Scientist: A glutamine sits on a helix of our target, a winged helix-turn-helix transcriptional regulator from Verrucomicrobiaceae, facing the CDR3 loop of a nanobody. Both chains are numbered sequentially, with no antibody scheme.

The target is: MSSSSRPCPALIARQASVFKALAHPGRMAMVHALADGPLPATQLATIAGCTPPTASRHLAVLRVAGVLRDERRGQQVFYHLSYPCVLSFAECIEHTEPDHQSSTPCCA

The starting nanobody is: EVQLVESGGGQVETGGSLRLSCQASGSVSSIRFMAWFRQRPGKEREFVATIIISSGITTYGSSVKGRFTISRDNAKSTVYLQMNSLKPEDTAVYYCYAGYKSGESWGQGTQVTVSS

Computed backbone of the complex, before any changes:
Amino acid sequence: MSSSSRPCPALIARQASVFKALAHPGRMAMVHALADGPLPATQLATIAGCTPPTASRHLAVLRVAGVLRDERRGQQVFYHLSYPCVLSFAECIEHTEPDHQSSTPCCA
Amino acid sequence: EVQLVESGGGQVETGGSLRLSCQASGSVSSIRFMAWFRQRPGKEREFVATIIISSGITTYGSSVKGRFTISRDNAKSTVYLQMNSLKPEDTAVYYCYAGYKSGESWGQGTQVTVSS
Repeated sequence: MSSSSRPCPALIARQASVFKALAHPGRMAMVHALADGPLPATQLATIAGCTPPTASRHLAVLRVAGVLRDERRGQQVFYHLSYPCVLSFAECIEHTEPDHQSSTPCCA
Repeated sequence: EVQLVESGGGQVETGGSLRLSCQASGSVSSIRFMAWFRQRPGKEREFVATIIISSGITTYGSSVKGRFTISRDNAKSTVYLQMNSLKPEDTAVYYCYAGYKSGESWGQGTQVTVSS
């Protein structure tokens, strides 16, 4: 079907690491919350329903995978989405039920 | 500033239902998400549910998932917590919370008592 070349192994590994970072409901909730702009770590902890130390670990997982970037503002750290297209993929899942796959997923 | 007023608490028998409401006033357009917390007797305050205001995406604590539903009415600046299949361990003071980029606000709390 596709005429495009296959992704190189490094790209495949990077893609896999991003999906592993997103494979947690609390981390996905943080990503959705950041759609409207940056938020401090304390509020992301509340959004994910977890303690500050647990939130710090989740944020580190997302940051290492390149999904988020951090910005220090004095004694607070604010997080920004680096990959807004993650939300487009999540939206694709929302519109496609697992048992009725009629279209190709997309990412904007 | 944002002010939060909870209502709907009370006493109910095991297996019953209650619906809590939290109305926000003031700078309501600044709210990014709202949440419910509770403090059970002798326990620390714990997370119950959250809703992201712009998207409606929700997160639930494991002890309430499947029984409680958080929802919103953006036109009324109000969030709700529908609590079904209540158990005695759900007895707590329930607090409304609003998060905005420069701060947070808490409600005064409303008592929910589930009798056996």

What kind of evidence do we have?

Colleague: Every structure and outcome here is computed, with nothing measured in an assay. Each step is compared with the template, meaning the best design so far, and mutations are always in the binder.

Scientist: Does Thr50Tyr, in CDR2, strengthen or weaken the complex?

Colleague: It is predicted to weaken it greatly. Thr50 rests against the target's Ile47, whereas the tyrosine variant cannot be placed reliably on the target. A large aromatic ring probably has no room there. We keep threonine.

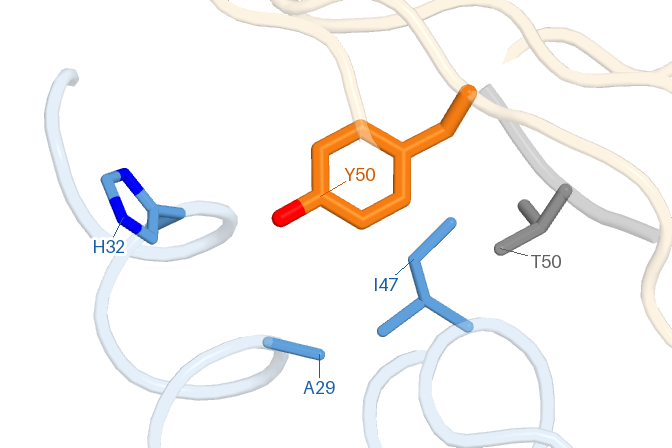
Thr50Tyr beside target Ala29, His32 and Ile47, with the old side chain in gray, the new one in orange and target residues in blue. Only one of the repeated predictions is pictured each time, with dashes for its possible hydrogen bonds; a bond that most other predictions lack is treated as absent in the text.

Scientist: Is Thr50Leu an upgrade or a downgrade?

Colleague: A large downgrade in predicted binding, again with no dependable pose. Leucine might seem a natural partner for the target's Ile47, but it is longer than threonine and lacks the hydroxyl. Either difference could matter, and the template stays.

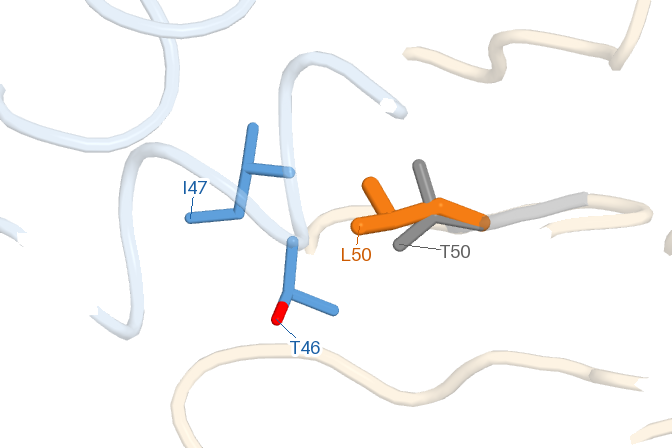
Thr50Leu laid onto the earlier pose, with target Thr46 and Ile47.

Scientist: What's the binding outcome of Arg32Ser, in CDR1?

Colleague: A predicted reduction. The arginine hydrogen-bonds to the backbone of target Ala33 and Gly37 and lies against Asp36, Gly37 and Leu39. Serine only grazes Leu39. It seems too short to reach the backbone where that helix turns into a loop, so arginine remains.

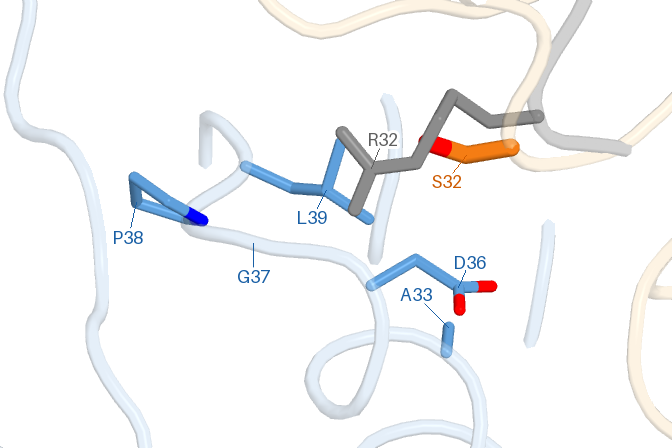
Arg32Ser with target Ala33, Asp36, Gly37, Pro38 and Leu39.

Scientist: Does Thr50Ser make the complex stronger or weaker?

Colleague: Stronger, in the prediction. Serine keeps the contact with target Ile47 and adds a hydrogen bond to its backbone. Shedding threonine's methyl group may let the hydroxyl settle into a better position. Ser50 enters the template.

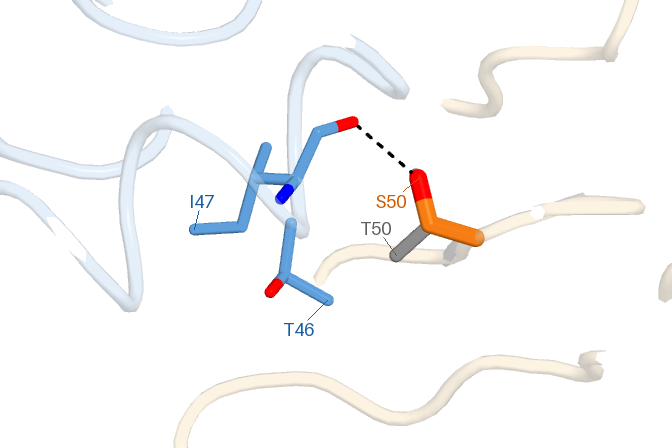
Thr50Ser with target Thr46 and Ile47.

Scientist: Are Gly99Thr and Lys101Tyr, together in CDR3, an upgrade or a downgrade?

Colleague: A steep predicted downgrade. In the template, Gly99 brushes target Gln43, and Lys101 sits near the similarly charged target Arg73. Removing that repulsion sounds helpful, yet the variant has no trustworthy pose. Threonine could restrict the loop, or tyrosine could crowd it, but we cannot separate the effects. Neither is kept.

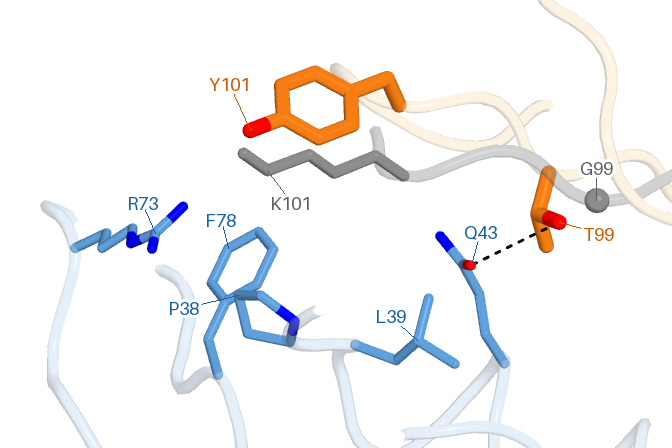
Gly99Thr and Lys101Tyr with target Pro38, Leu39, Gln43, Arg73 and Phe78.

Scientist: What does Ile52Glu, in CDR2, do to binding?

Colleague: It sharply reduces predicted binding. Ile52 nestles against target His32, Ala33 and Ile47, and with glutamate the placement becomes uncertain. Burying a carboxylate on this largely nonpolar patch is probably costly, especially with the target's Asp36 nearby. Isoleucine stays.

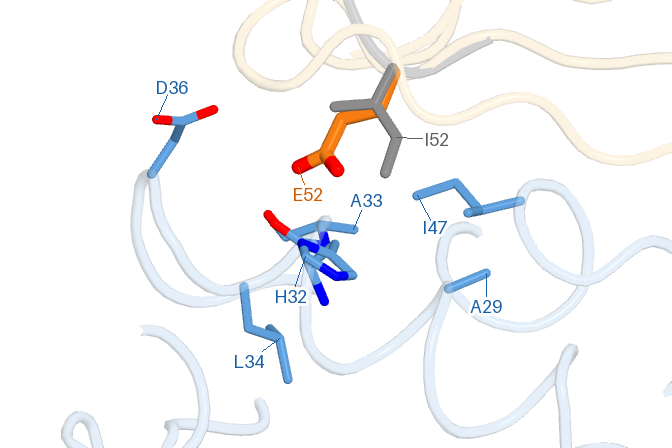
Ile52Glu laid onto the earlier pose, with target Ala29, His32, Ala33, Leu34, Asp36 and Ile47.

Scientist: Does Ile57Val, also in CDR2, strengthen or weaken the complex?

Colleague: The modelled complex strengthens. Isoleucine touches target His32, while the shorter valine touches both His32 and Ala29. Elsewhere, binder Tyr97 gains a hydrogen bond to target Gln43. Perhaps trimming the side chain lets the nanobody sit a little differently. Val57 is carried forward.

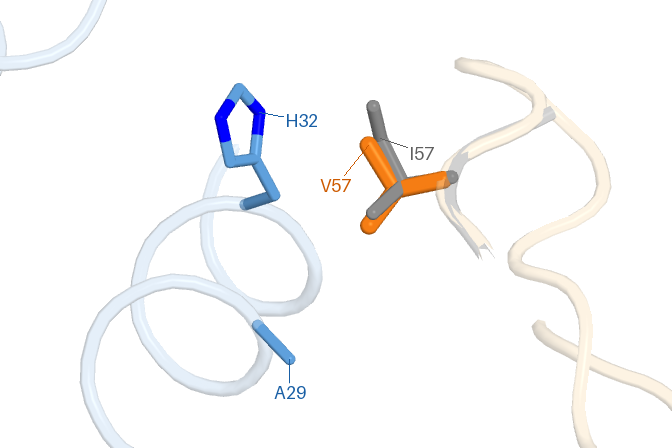
Ile57Val with target Ala29 and His32.

Scientist: Is Phe33Tyr in CDR1, combined with Ile52Gly, an upgrade or a downgrade?

Colleague: A major downgrade, as computed, leaving no convincing pose. Phe33 normally lies across target Gln43, Thr46 and Ile47, and Ile52 covers His32, Ala33 and Ile47. Glycine removes a whole hydrophobic side chain, while tyrosine adds a hydroxyl that needs room and a partner. Either could be responsible, and both are dropped.

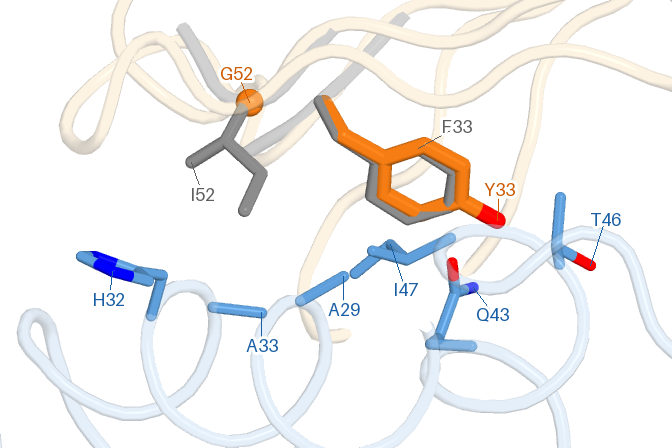
Phe33Tyr and Ile52Gly laid onto the earlier pose, with target Ala29, His32, Ala33, Gln43, Thr46 and Ile47.

Scientist: What's the binding outcome of Tyr97Val with Tyr100Phe, in CDR3?

Colleague: A predicted improvement. Tyr97 hydrogen-bonds to target Gln43 and touches Thr46, whereas valine makes no lasting contact. Position 100 bonds to Gln43 through its backbone, so phenylalanine preserves that link. Binder Lys101 also loses its contact with target Phe78. These contacts don't explain the gain, and neither mutation can be credited alone. Both join the template.

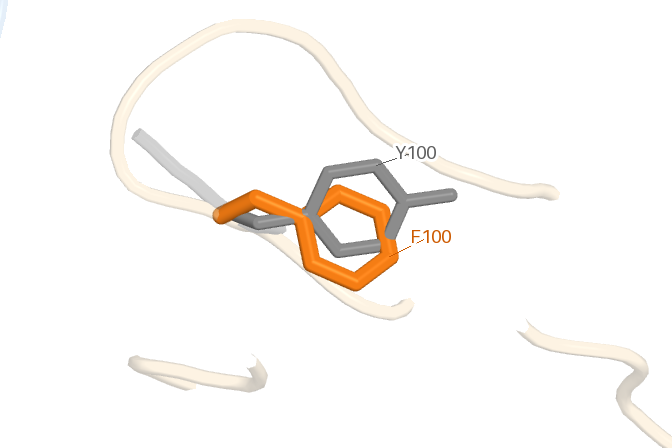
Tyr100Phe, with no target residue close enough to be drawn.

Scientist: Do Ser50Glu and Lys101Asn together strengthen or weaken the complex?

Colleague: They are expected to weaken it severely, and the pose is no longer reliable. Ser50 bonds to the backbone of target Ile47, while Lys101 only skims Pro38, Leu39, Pro40, Gln43 and Phe78. A longer, charged side chain at 50 is a plausible cause, given tyrosine and leucine there, but the asparagine may contribute. The template is unchanged.

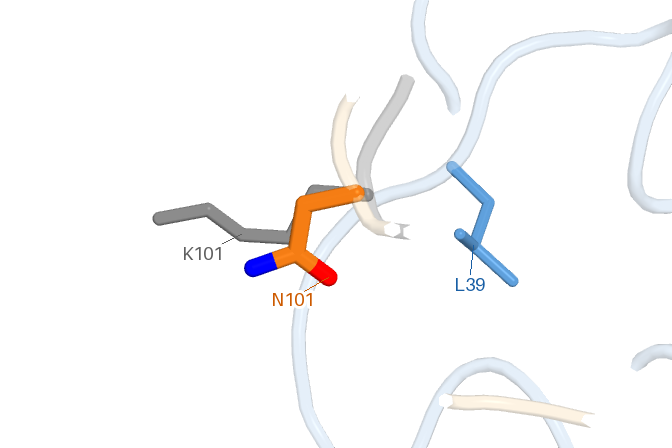
Lys101Asn laid onto the earlier pose, with target Leu39.

Scientist: And Ser50Gly, upgrade or downgrade?

Colleague: A large predicted downgrade. Glycine loses the hydrogen bond to target Ile47 and scarcely meets that residue. Binder Thr59 also loses contact with target Ala48, and a new hydrogen bond from binder Glu104 to target Thr46 evidently doesn't compensate. Smallness alone seems insufficient, so this position probably needs a compact side chain with a hydroxyl. Serine stays.

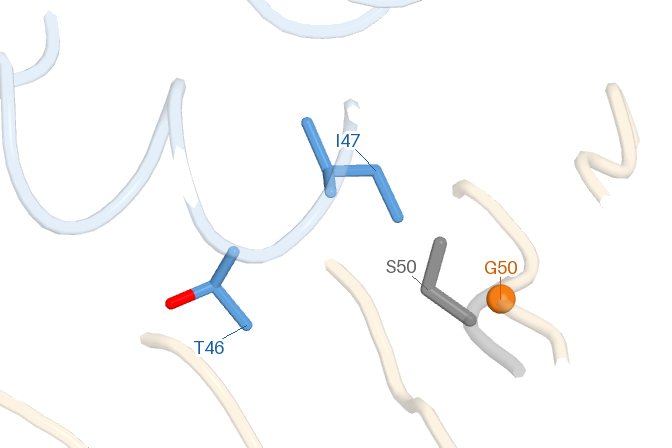
Ser50Gly with target Thr46 and Ile47.

Scientist: How does binding respond to Phe33Lys with Glu104Tyr, in CDR1 and CDR3?

Colleague: With a large predicted reduction and no settled pose. Glu104 has only a glancing contact with target Gln43, whereas Phe33 covers Gln43, Thr46 and Ile47. Replacing that ring with a flexible, charged chain is the likelier problem, although the pair cannot establish it. We keep neither.

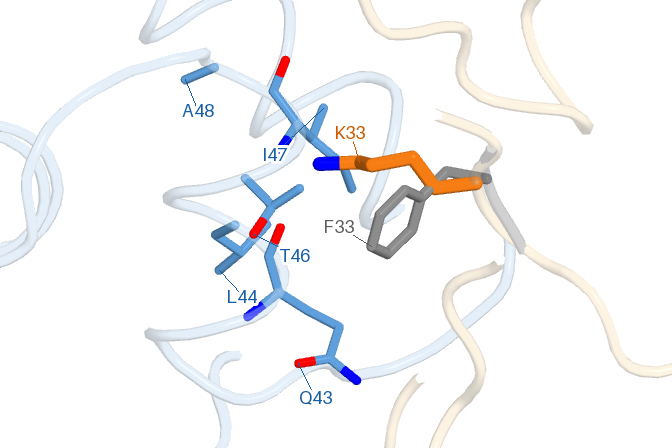
Phe33Lys laid onto the earlier pose, with target Gln43, Leu44, Thr46, Ile47 and Ala48.

Scientist: Does Gly103Asn, in CDR3, strengthen or weaken the complex?

Colleague: It does neither, according to the prediction. Both residues hydrogen-bond to target Gln43 through their backbone, which may explain why the side chain matters little. Binder Ser102 picks up a contact with target Phe78, without apparent benefit. The template retains glycine.

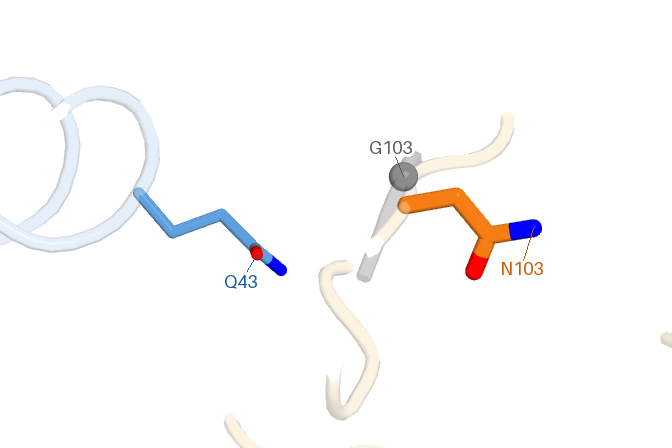
Gly103Asn with target Gln43.

Scientist: Is Gly103Asn together with Glu104Ser an upgrade or a downgrade?

Colleague: A predicted upgrade. Asn103 keeps the backbone bond to target Gln43, and Ser104 hydrogen-bonds to that same glutamine, which glutamate hardly reaches. Binder Lys101 also regains its contact with target Phe78. Since Gly103Asn alone changes little, the serine appears to make the difference, at least alongside asparagine. Its short hydroxyl side chain may suit the glutamine's amide at this distance. Both go into the template.

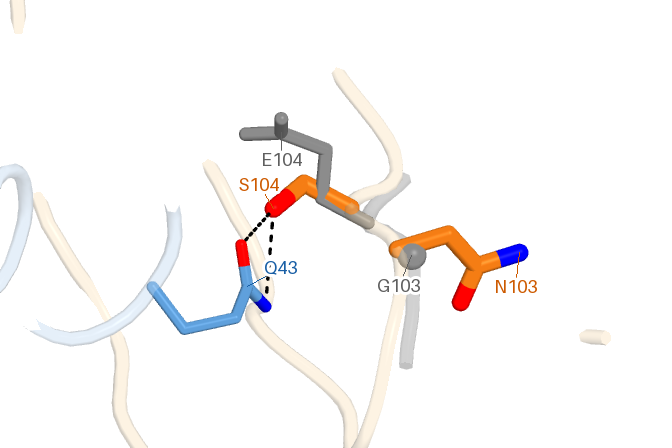
Gly103Asn and Glu104Ser with target Gln43.

Scientist: What's the binding outcome of Phe33Gln?

Colleague: A large reduction in predicted binding. The ring's packing on target Gln43, Thr46 and Ile47 gives way to an uncertain pose. This mutation comes alone, so it points directly to position 33. A flexible polar amide probably cannot replace a broad nonpolar face, and phenylalanine remains.

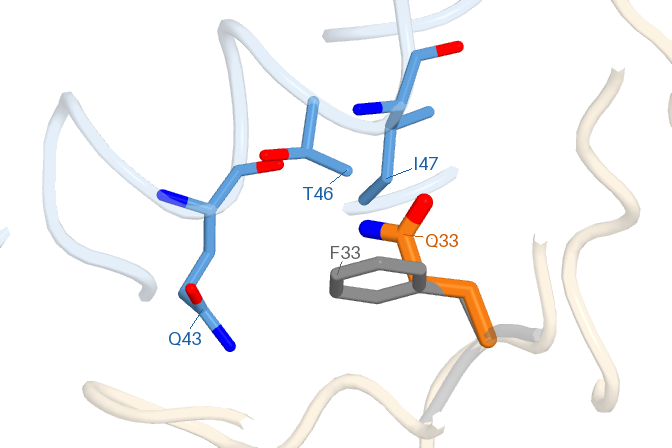
Phe33Gln laid onto the earlier pose, with target Gln43, Thr46 and Ile47.

Scientist: Does Phe33Leu strengthen or weaken the complex?

Colleague: It weakens the computed complex greatly, and again no placement is dependable. Leucine is hydrophobic too, so that property alone seems inadequate. Spanning target Gln43, Thr46 and Ile47 probably takes the ring's size and flat shape. Phe33 stays.

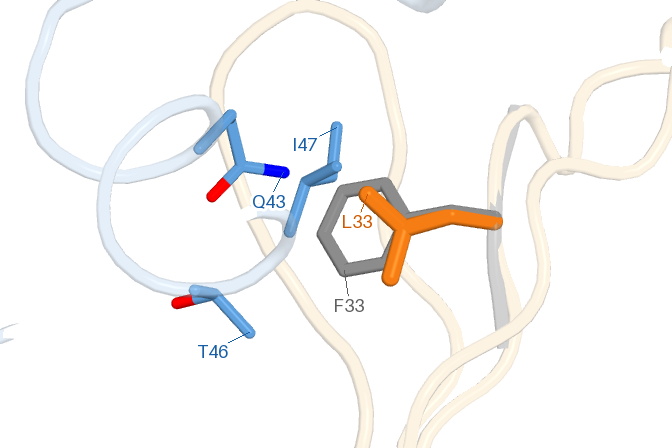
Phe33Leu laid onto the earlier pose, with target Gln43, Thr46 and Ile47.

Scientist: Which design is best overall?

Colleague: The one carrying Thr50Ser, Ile57Val, Tyr97Val, Tyr100Phe, Gly103Asn and Glu104Ser. Its predicted binding is far better than the starting nanobody's, and its interface is modelled with confidence.

Its sequence is: EVQLVESGGGQVETGGSLRLSCQASGSVSSIRFMAWFRQRPGKEREFVASIIISSGVTTYGSSVKGRFTISRDNAKSTVYLQMNSLKPEDTAVYYCVAGFKSNSSWGQGTQVTVSS

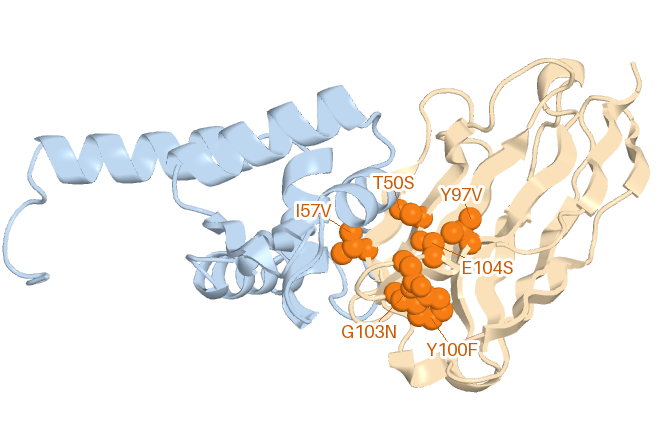
The whole final complex, with the target in pale blue, the binder in pale orange and side chains that differ from the start as orange spheres.

Scientist: So what does this target want from a binder?

Colleague: The predictions favor close packing around target Ile47, bordered by hydrogen bonds. On the binder, that means phenylalanine at 33, hydrophobic isoleucine at 52, and serine at 50 to reach Ile47's backbone. They favor a long arginine at 32 for the backbone of target Ala33 and Gly37, and a compact valine at 57 against target His32.

In CDR3, they favor surrounding target Gln43 with hydrogen bonds, from the backbone at 100 and 103 and from serine at 104. Val97 and Phe100 are supported only as a pair. Binder Phe37, Phe47, Ser54 and Thr59 also contact the target, at Thr46, Gly49, Asp36 and Ile47 with Ala48 respectively, but their alternatives are unexplored.

The predictions argue against bulky residues or glycine at 50, a negative charge at 52, shortening Arg32 to serine, and giving up the ring at 33, even for another hydrophobic side chain.